# Tuning a helical minibinder against a sigma-70 family protein

The target was a sigma-70 family RNA polymerase sigma factor, and the binder was a 73-residue miniprotein.

Target sequence: MTCTANLIKSTASMCWESVDEILCQAFYIKNTLIMGKSNSARIEEWIKSKGVVDRCCSGLSQHDWHANSAMVLCRVENILNDIEWALIKAEYGYDLSGIIDLTNYVLDRDSYIQPLECDALLEYLFLKNRTYTQMQDKFNFSAPKLNRKLRHIKTIINKLHCDCISKLDGQINED

Starting binder sequence: SKLLDEFNAEMEWARNEFEKTLKQILAVAEDPSLAADPDDAPDPVEQRLENLIEWLVLMTAKITQKAIDKANQ

In silico complex, binder last:
Amino acid sequence: MTCTANLIKSTASMCWESVDEILCQAFYIKNTLIMGKSNSARIEEWIKSKGVVDRCCSGLSQHDWHANSAMVLCRVENILNDIEWALIKAEYGYDLSGIIDLTNYVLDRDSYIQPLECDALLEYLFLKNRTYTQMQDKFNFSAPKLNRKLRHIKTIINKLHCDCISKLDGQINED
Amino acid sequence: SKLLDEFNAEMEWARNEFEKTLKQILAVAEDPSLAADPDDAPDPVEQRLENLIEWLVLMTAKITQKAIDKANQ
């Protein structure tokens, strides 16, 4: 199976991008699909600000970018298992559709994080939907306690993230 | 179907966590020494109950949205 990096590379033959950059680009393009008919200019501006258009074939239409991003994300989803995909959606797509799975994943591996706080802690990490102070107030956490809670979750999430990147990176090296 | 079975399992999980946490809140209200974390002041019972109810509403909405999203795939 070809890696998602190879798929993006074949459409932009002069570019080499890390797995992180490929995921960021693919989700950014995907997330602008719903924003209406002027999204093409916004996607081009974002891509130019990242230097991607200068390294890639210029002149790709909005349709070509969305089709390419859909192909990349479909391949990533096929490579990863359900929990790995849930993490990638959360981290790169700001999409917590897998929050129940991520919550249970954390709770199965850590006894310090409580069920009623786990989903809010994950939302804080991935969405920044609350400030640090708002998280403290909501759960009556001292700063040391909130820091411990976040460290516990980050340890679990970072290991899963490394596994995801290694799996995707290995696919880049296969043609 | 598998989708319905998963939805029902997740809703049962949420109900069980709600009941377990409610028991914990009420137990700590009767005996504050049962509080789980000695490093922090105990939460007011009212705040914990409000958080529990909010959690249930939001978690069941998340479980439902997940089922809807899967049905649309």

The site paired hydrophobic target residues, including I100, P115 and L116, with charged neighbours such as D101, D119, E123 and K138. The starting binder laid two helices against this surface, while the acidic loop between them reached target K145 and R148.

All structures here were generated computationally, and the effects on binding were predicted from them rather than measured. Each trial modified the incumbent, the best design up to that point.

## 1. D to S at position 37, K to Q at position 66

This pair of substitutions was expected to give a much weaker binder and was dropped. Binder D37 had formed a salt bridge with target K145, while binder K66 had rested on target I100 and paired with D101. The variant could not be placed reliably on the target. Both changes removed a charge, but their effects could not be separated.

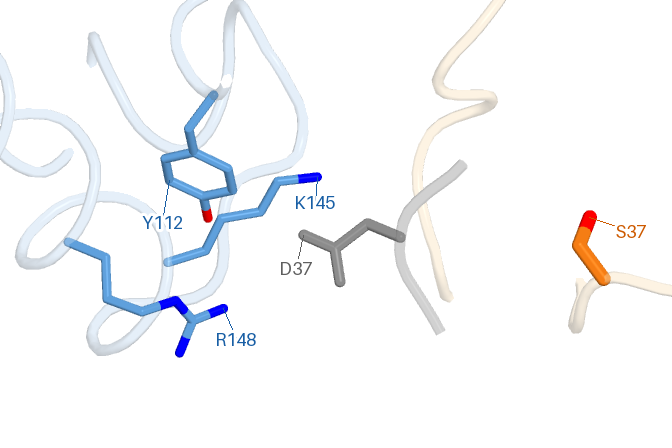
D to S at position 37, overlaid on the incumbent's pose, with the old side chain gray, the new one orange and target Y112, K145 and R148 blue. Only one of the repeated predictions is pictured each time, with dashes for its possible hydrogen bonds; a bond that most other predictions lack is treated as absent in the text.

## 2. W to M at position 55

With M at position 55, the design was expected to be a far weaker binder. W55, on the binder's second helix, had packed against target L116, and no dependable pose emerged without it. A flexible methionine probably could not replace the broad aromatic ring.

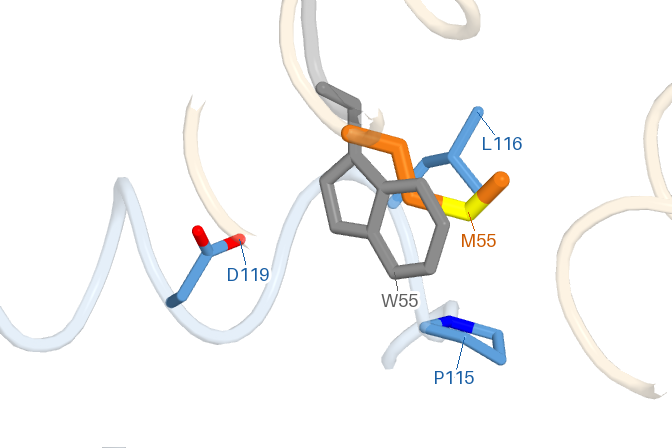
W to M at position 55, overlaid on the incumbent's pose beside target P115, L116 and D119.

## 3. E to D at position 10, D to H at position 37

A much weaker binder was expected from these substitutions. Binder E10 had touched target I100, close to the like-charged D101, and binder D37 had paired with target K145. Shortening one side chain or removing the other's negative charge may have hurt, but the new pose was too uncertain to tell.

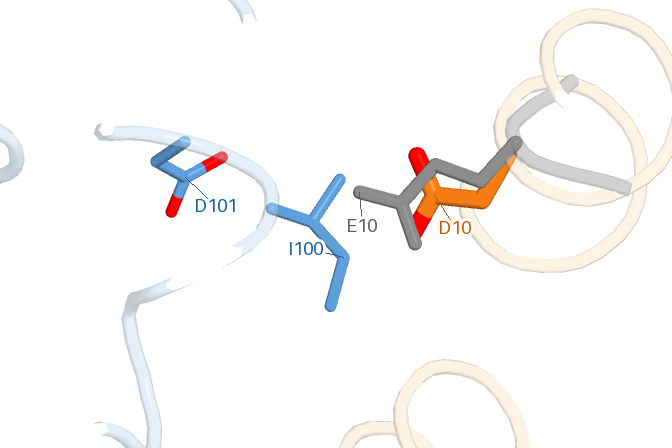
E to D at position 10, overlaid on the incumbent's pose near target I100 and D101.

## 4. E to D at position 17, K to L at position 62

This variant, too, was expected to be a far weaker binder. Binder E17 had leaned on target P115, while binder K62 had lain against target I99 and I100 and formed salt bridges with D119 and E123. No convincing complex was found. Leucine cannot make those bridges, although this trial alone could not assign the loss to it.

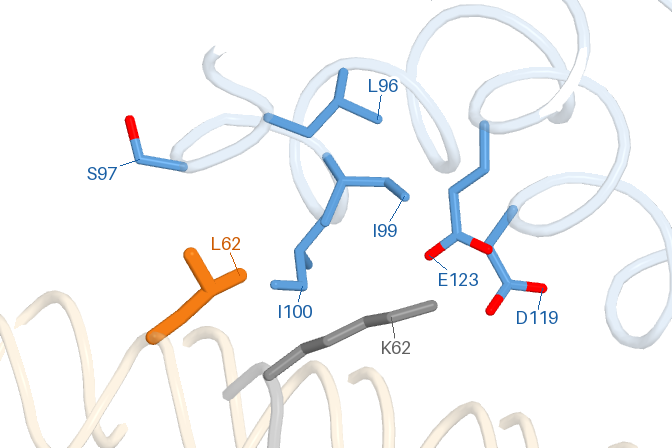
K to L at position 62, overlaid on the incumbent's pose among target residues including I99, I100, D119 and E123.

## 5. M to Q at position 59

Glutamine here was expected to make a much weaker binder. Binder M59 had packed against target I100 and D119, whereas the variant had no reliable placement. The two side chains are similar in length, suggesting that a polar amide suited this spot poorly.

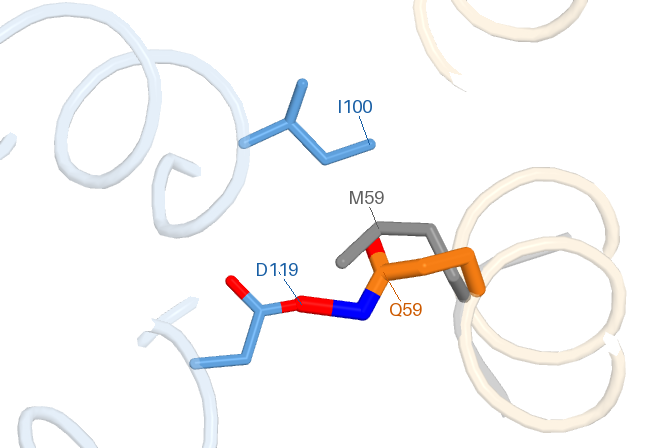
M to Q at position 59, with target I100 and D119.

## 6. K to E at position 62

Reversing this charge was expected to produce a far weaker binder. Binder K62 had bridged to target D119 and E123, so glutamate would presumably have replaced attraction with repulsion. The resulting pose was too doubtful to confirm that.

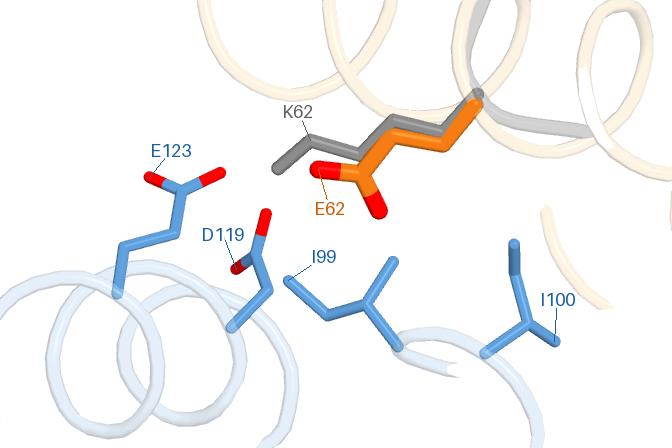
K to E at position 62, overlaid on the incumbent's pose with target I99, I100, D119 and E123.

## 7. D to L at position 69

The expectation for L at position 69 was a much weaker binder. Binder D69 had only grazed target S97, yet the variant lacked a credible pose. The contacts did not explain so large a loss.

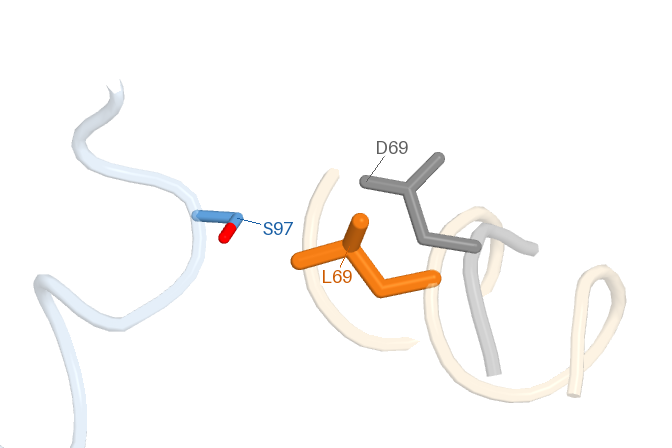
D to L at position 69, overlaid on the incumbent's pose near target S97.

## 8. T to I at position 21, P to L at position 42

Together, these changes were expected to yield a far weaker binder. Binder T21 had sat against target L116, and P42, in the binder's loop, had just brushed target N140. The new contacts could not be established. Extra bulk or a looser loop might have been responsible.

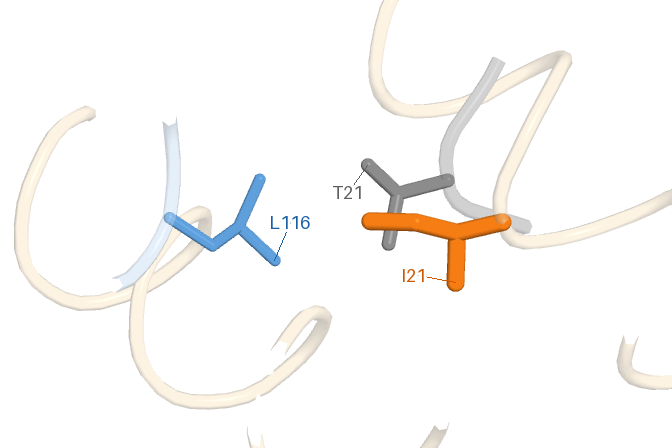
T to I at position 21, overlaid on the incumbent's pose beside target L116.

## 9. D to I at position 40

The I40 variant was expected to be a much weaker binder. Binder D40 had made a hydrogen bond to target S142 and a salt bridge with K145. Isoleucine can make neither, which may explain why no clear binding arrangement emerged.

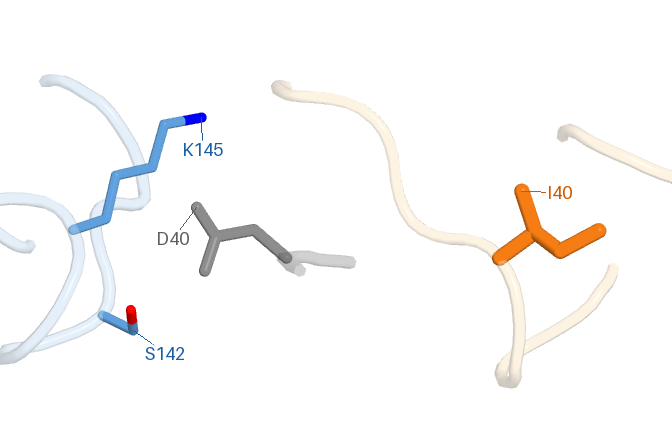
D to I at position 40, overlaid on the incumbent's pose with target S142 and K145.

## 10. K to L at position 62

On its own, this substitution was again expected to give a far weaker binder, leaving the starting design as the incumbent. The pose was uncertain, but leucine could not have kept the salt bridges to target D119 and E123. Together with trial 6, this pointed to a need for positive charge at binder position 62.

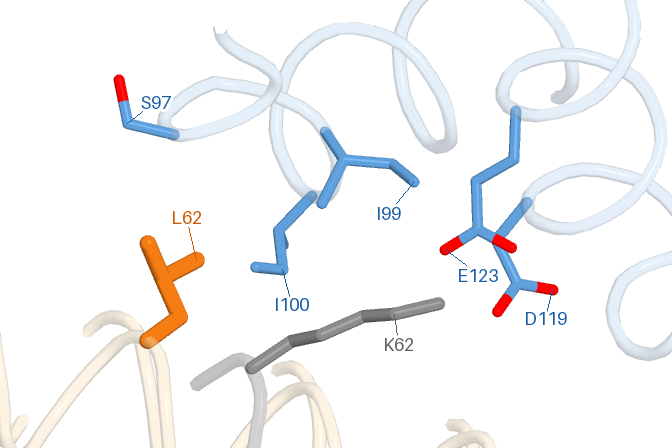
K to L at position 62, overlaid on the incumbent's pose near target S97, I99, I100, D119 and E123.

## 11. E to R at position 17

With R at position 17, the design was expected to be a much stronger binder, and it became the incumbent. Binder E17 had simply packed against target P115. Arginine kept that contact, lay against target L107, hydrogen-bonded to its backbone and formed a salt bridge with D108. Its long stem and positive tip appeared well matched to a hydrophobic patch beside an acid.

The pose also shifted. Binder W13 gained packing and a hydrogen bond with target N104, and binder T21 moved from target L116 to P115. Binder E6 left the like-charged target D101, while binder E10 lost its contact with target I100.

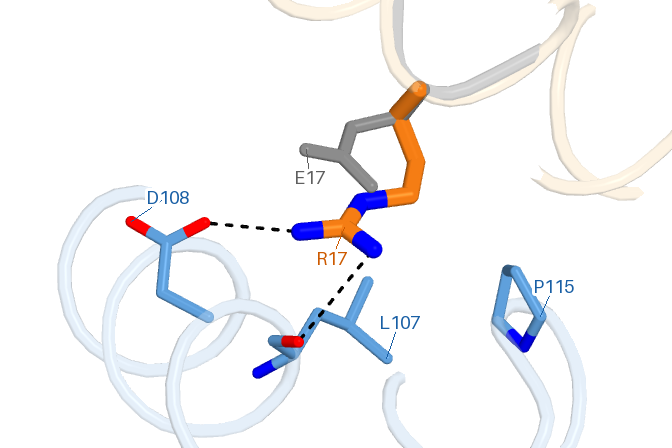
E to R at position 17, with the previous binder overlaid on the new pose beside target L107, D108 and P115.

## 12. D to N at position 40, K to E at position 66

Added to the R17 incumbent, this pair was expected to make a much weaker binder and was discarded. Binder D40 no longer had a consistent partner, but binder K66 had lain against target S97 and I100 and paired with D101. The variant could not be positioned with confidence. Repulsion between the new E66 and target D101 was a plausible cause.

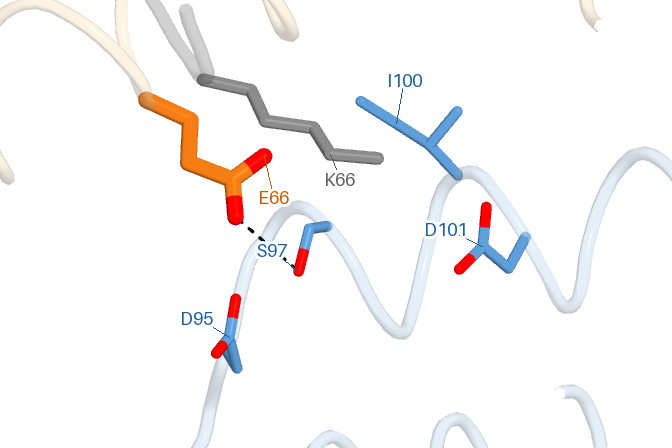
K to E at position 66, with target D95, S97, I100 and D101.

## 13. D to N at position 40

This substitution alone was expected to leave binding about the same, and it was not kept. Neither side chain held a lasting contact with the target, which implicated E66 in the previous loss. The contrast with trial 9 might reflect the gentler substitution or the shifted pose, in which binder D40 had lost its partners.

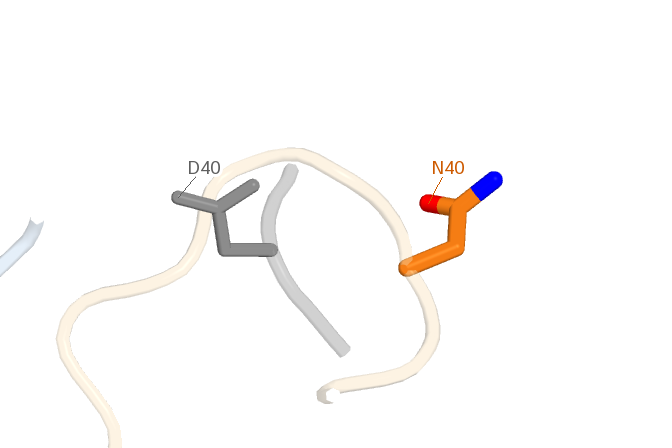
D to N at position 40, with the previous binder overlaid on the new pose and no target residue close enough to draw.

## 14. K to I at position 66

A binder of similar strength was expected with I at position 66, so K66 stayed. Isoleucine gave up target I100 and the D101 salt bridge, resting on L96 and S97. Elsewhere, binder D40 gained contact with target K145 and a bridge to R148, while binder R17 lost its hydrogen bond to target L107. These changes may have offset each other, and a positive charge at position 66 appeared dispensable.

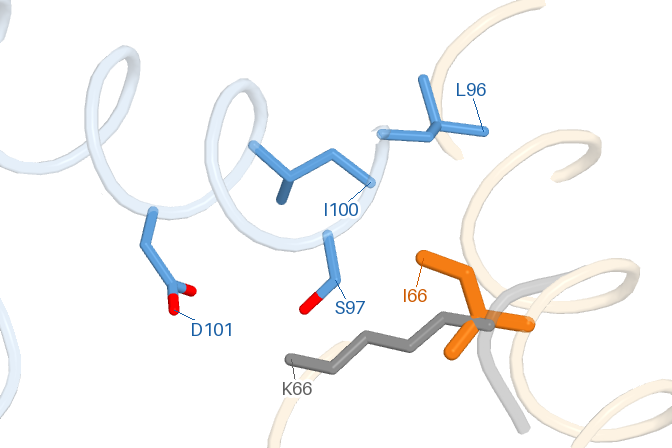
K to I at position 66, with target L96, S97, I100 and D101.

## 15. W to Y at position 13, A to P at position 36

These substitutions were expected to give a stronger binder, and both were kept. Binder W13 had packed against and hydrogen-bonded to target N104. Tyrosine retained the packing but made its hydrogen bond to target D108. In the loop, binder P36 settled against target S111, which alanine had scarcely reached. The tyrosine hydroxyl or the rigid proline ring could have helped, but neither was tested alone.

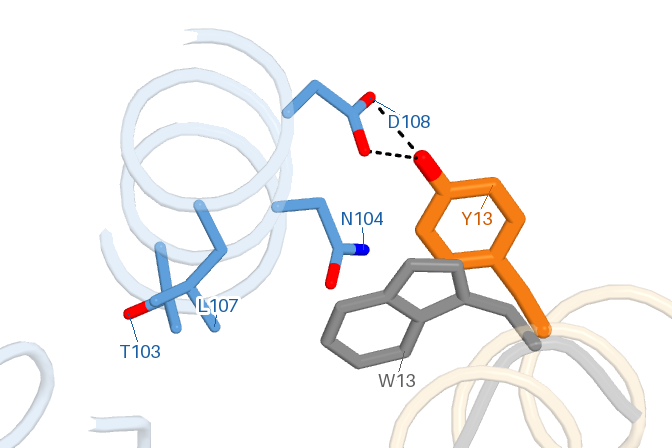
W to Y at position 13, with target T103, N104, L107 and D108.

## What this target wants from a binder

The best design carried E to R at position 17, W to Y at position 13 and A to P at position 36. It was expected to be a much stronger binder than the start, with a confidently predicted interface.

Final binder sequence: SKLLDEFNAEMEYARNRFEKTLKQILAVAEDPSLAPDPDDAPDPVEQRLENLIEWLVLMTAKITQKAIDKANQ

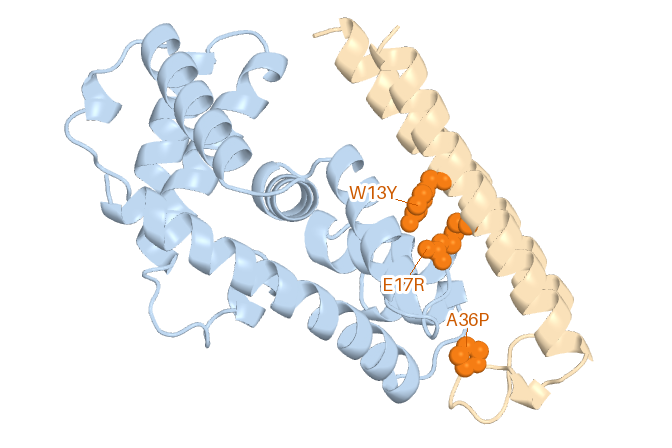
The final complex, with the target pale blue, the binder pale orange and the substituted Y13, R17 and P36 side chains as orange spheres.

On the binder's first helix, the predictions favored a long, positive side chain at position 17, reaching target L107 and D108. They also favored, as a pair, a hydrogen-bonding tyrosine at position 13 and a loop proline at position 36.

On the second helix, they favored a large aromatic at position 55 over target P115 and L116, a hydrophobic side chain at position 59 against target I100 and T103, and a positive charge at position 62 for target D119 and E123. Position 66 accepted either lysine or isoleucine.

The changes to avoid, according to the predictions, were losing the ring at position 55, making position 59 polar, removing or reversing the charge at position 62 and, probably, placing an acid at position 66. In the starting design, hydrophobic replacements for binder D40 and D69 also fared badly, the latter a reminder that a residue with little target contact is not always free to change.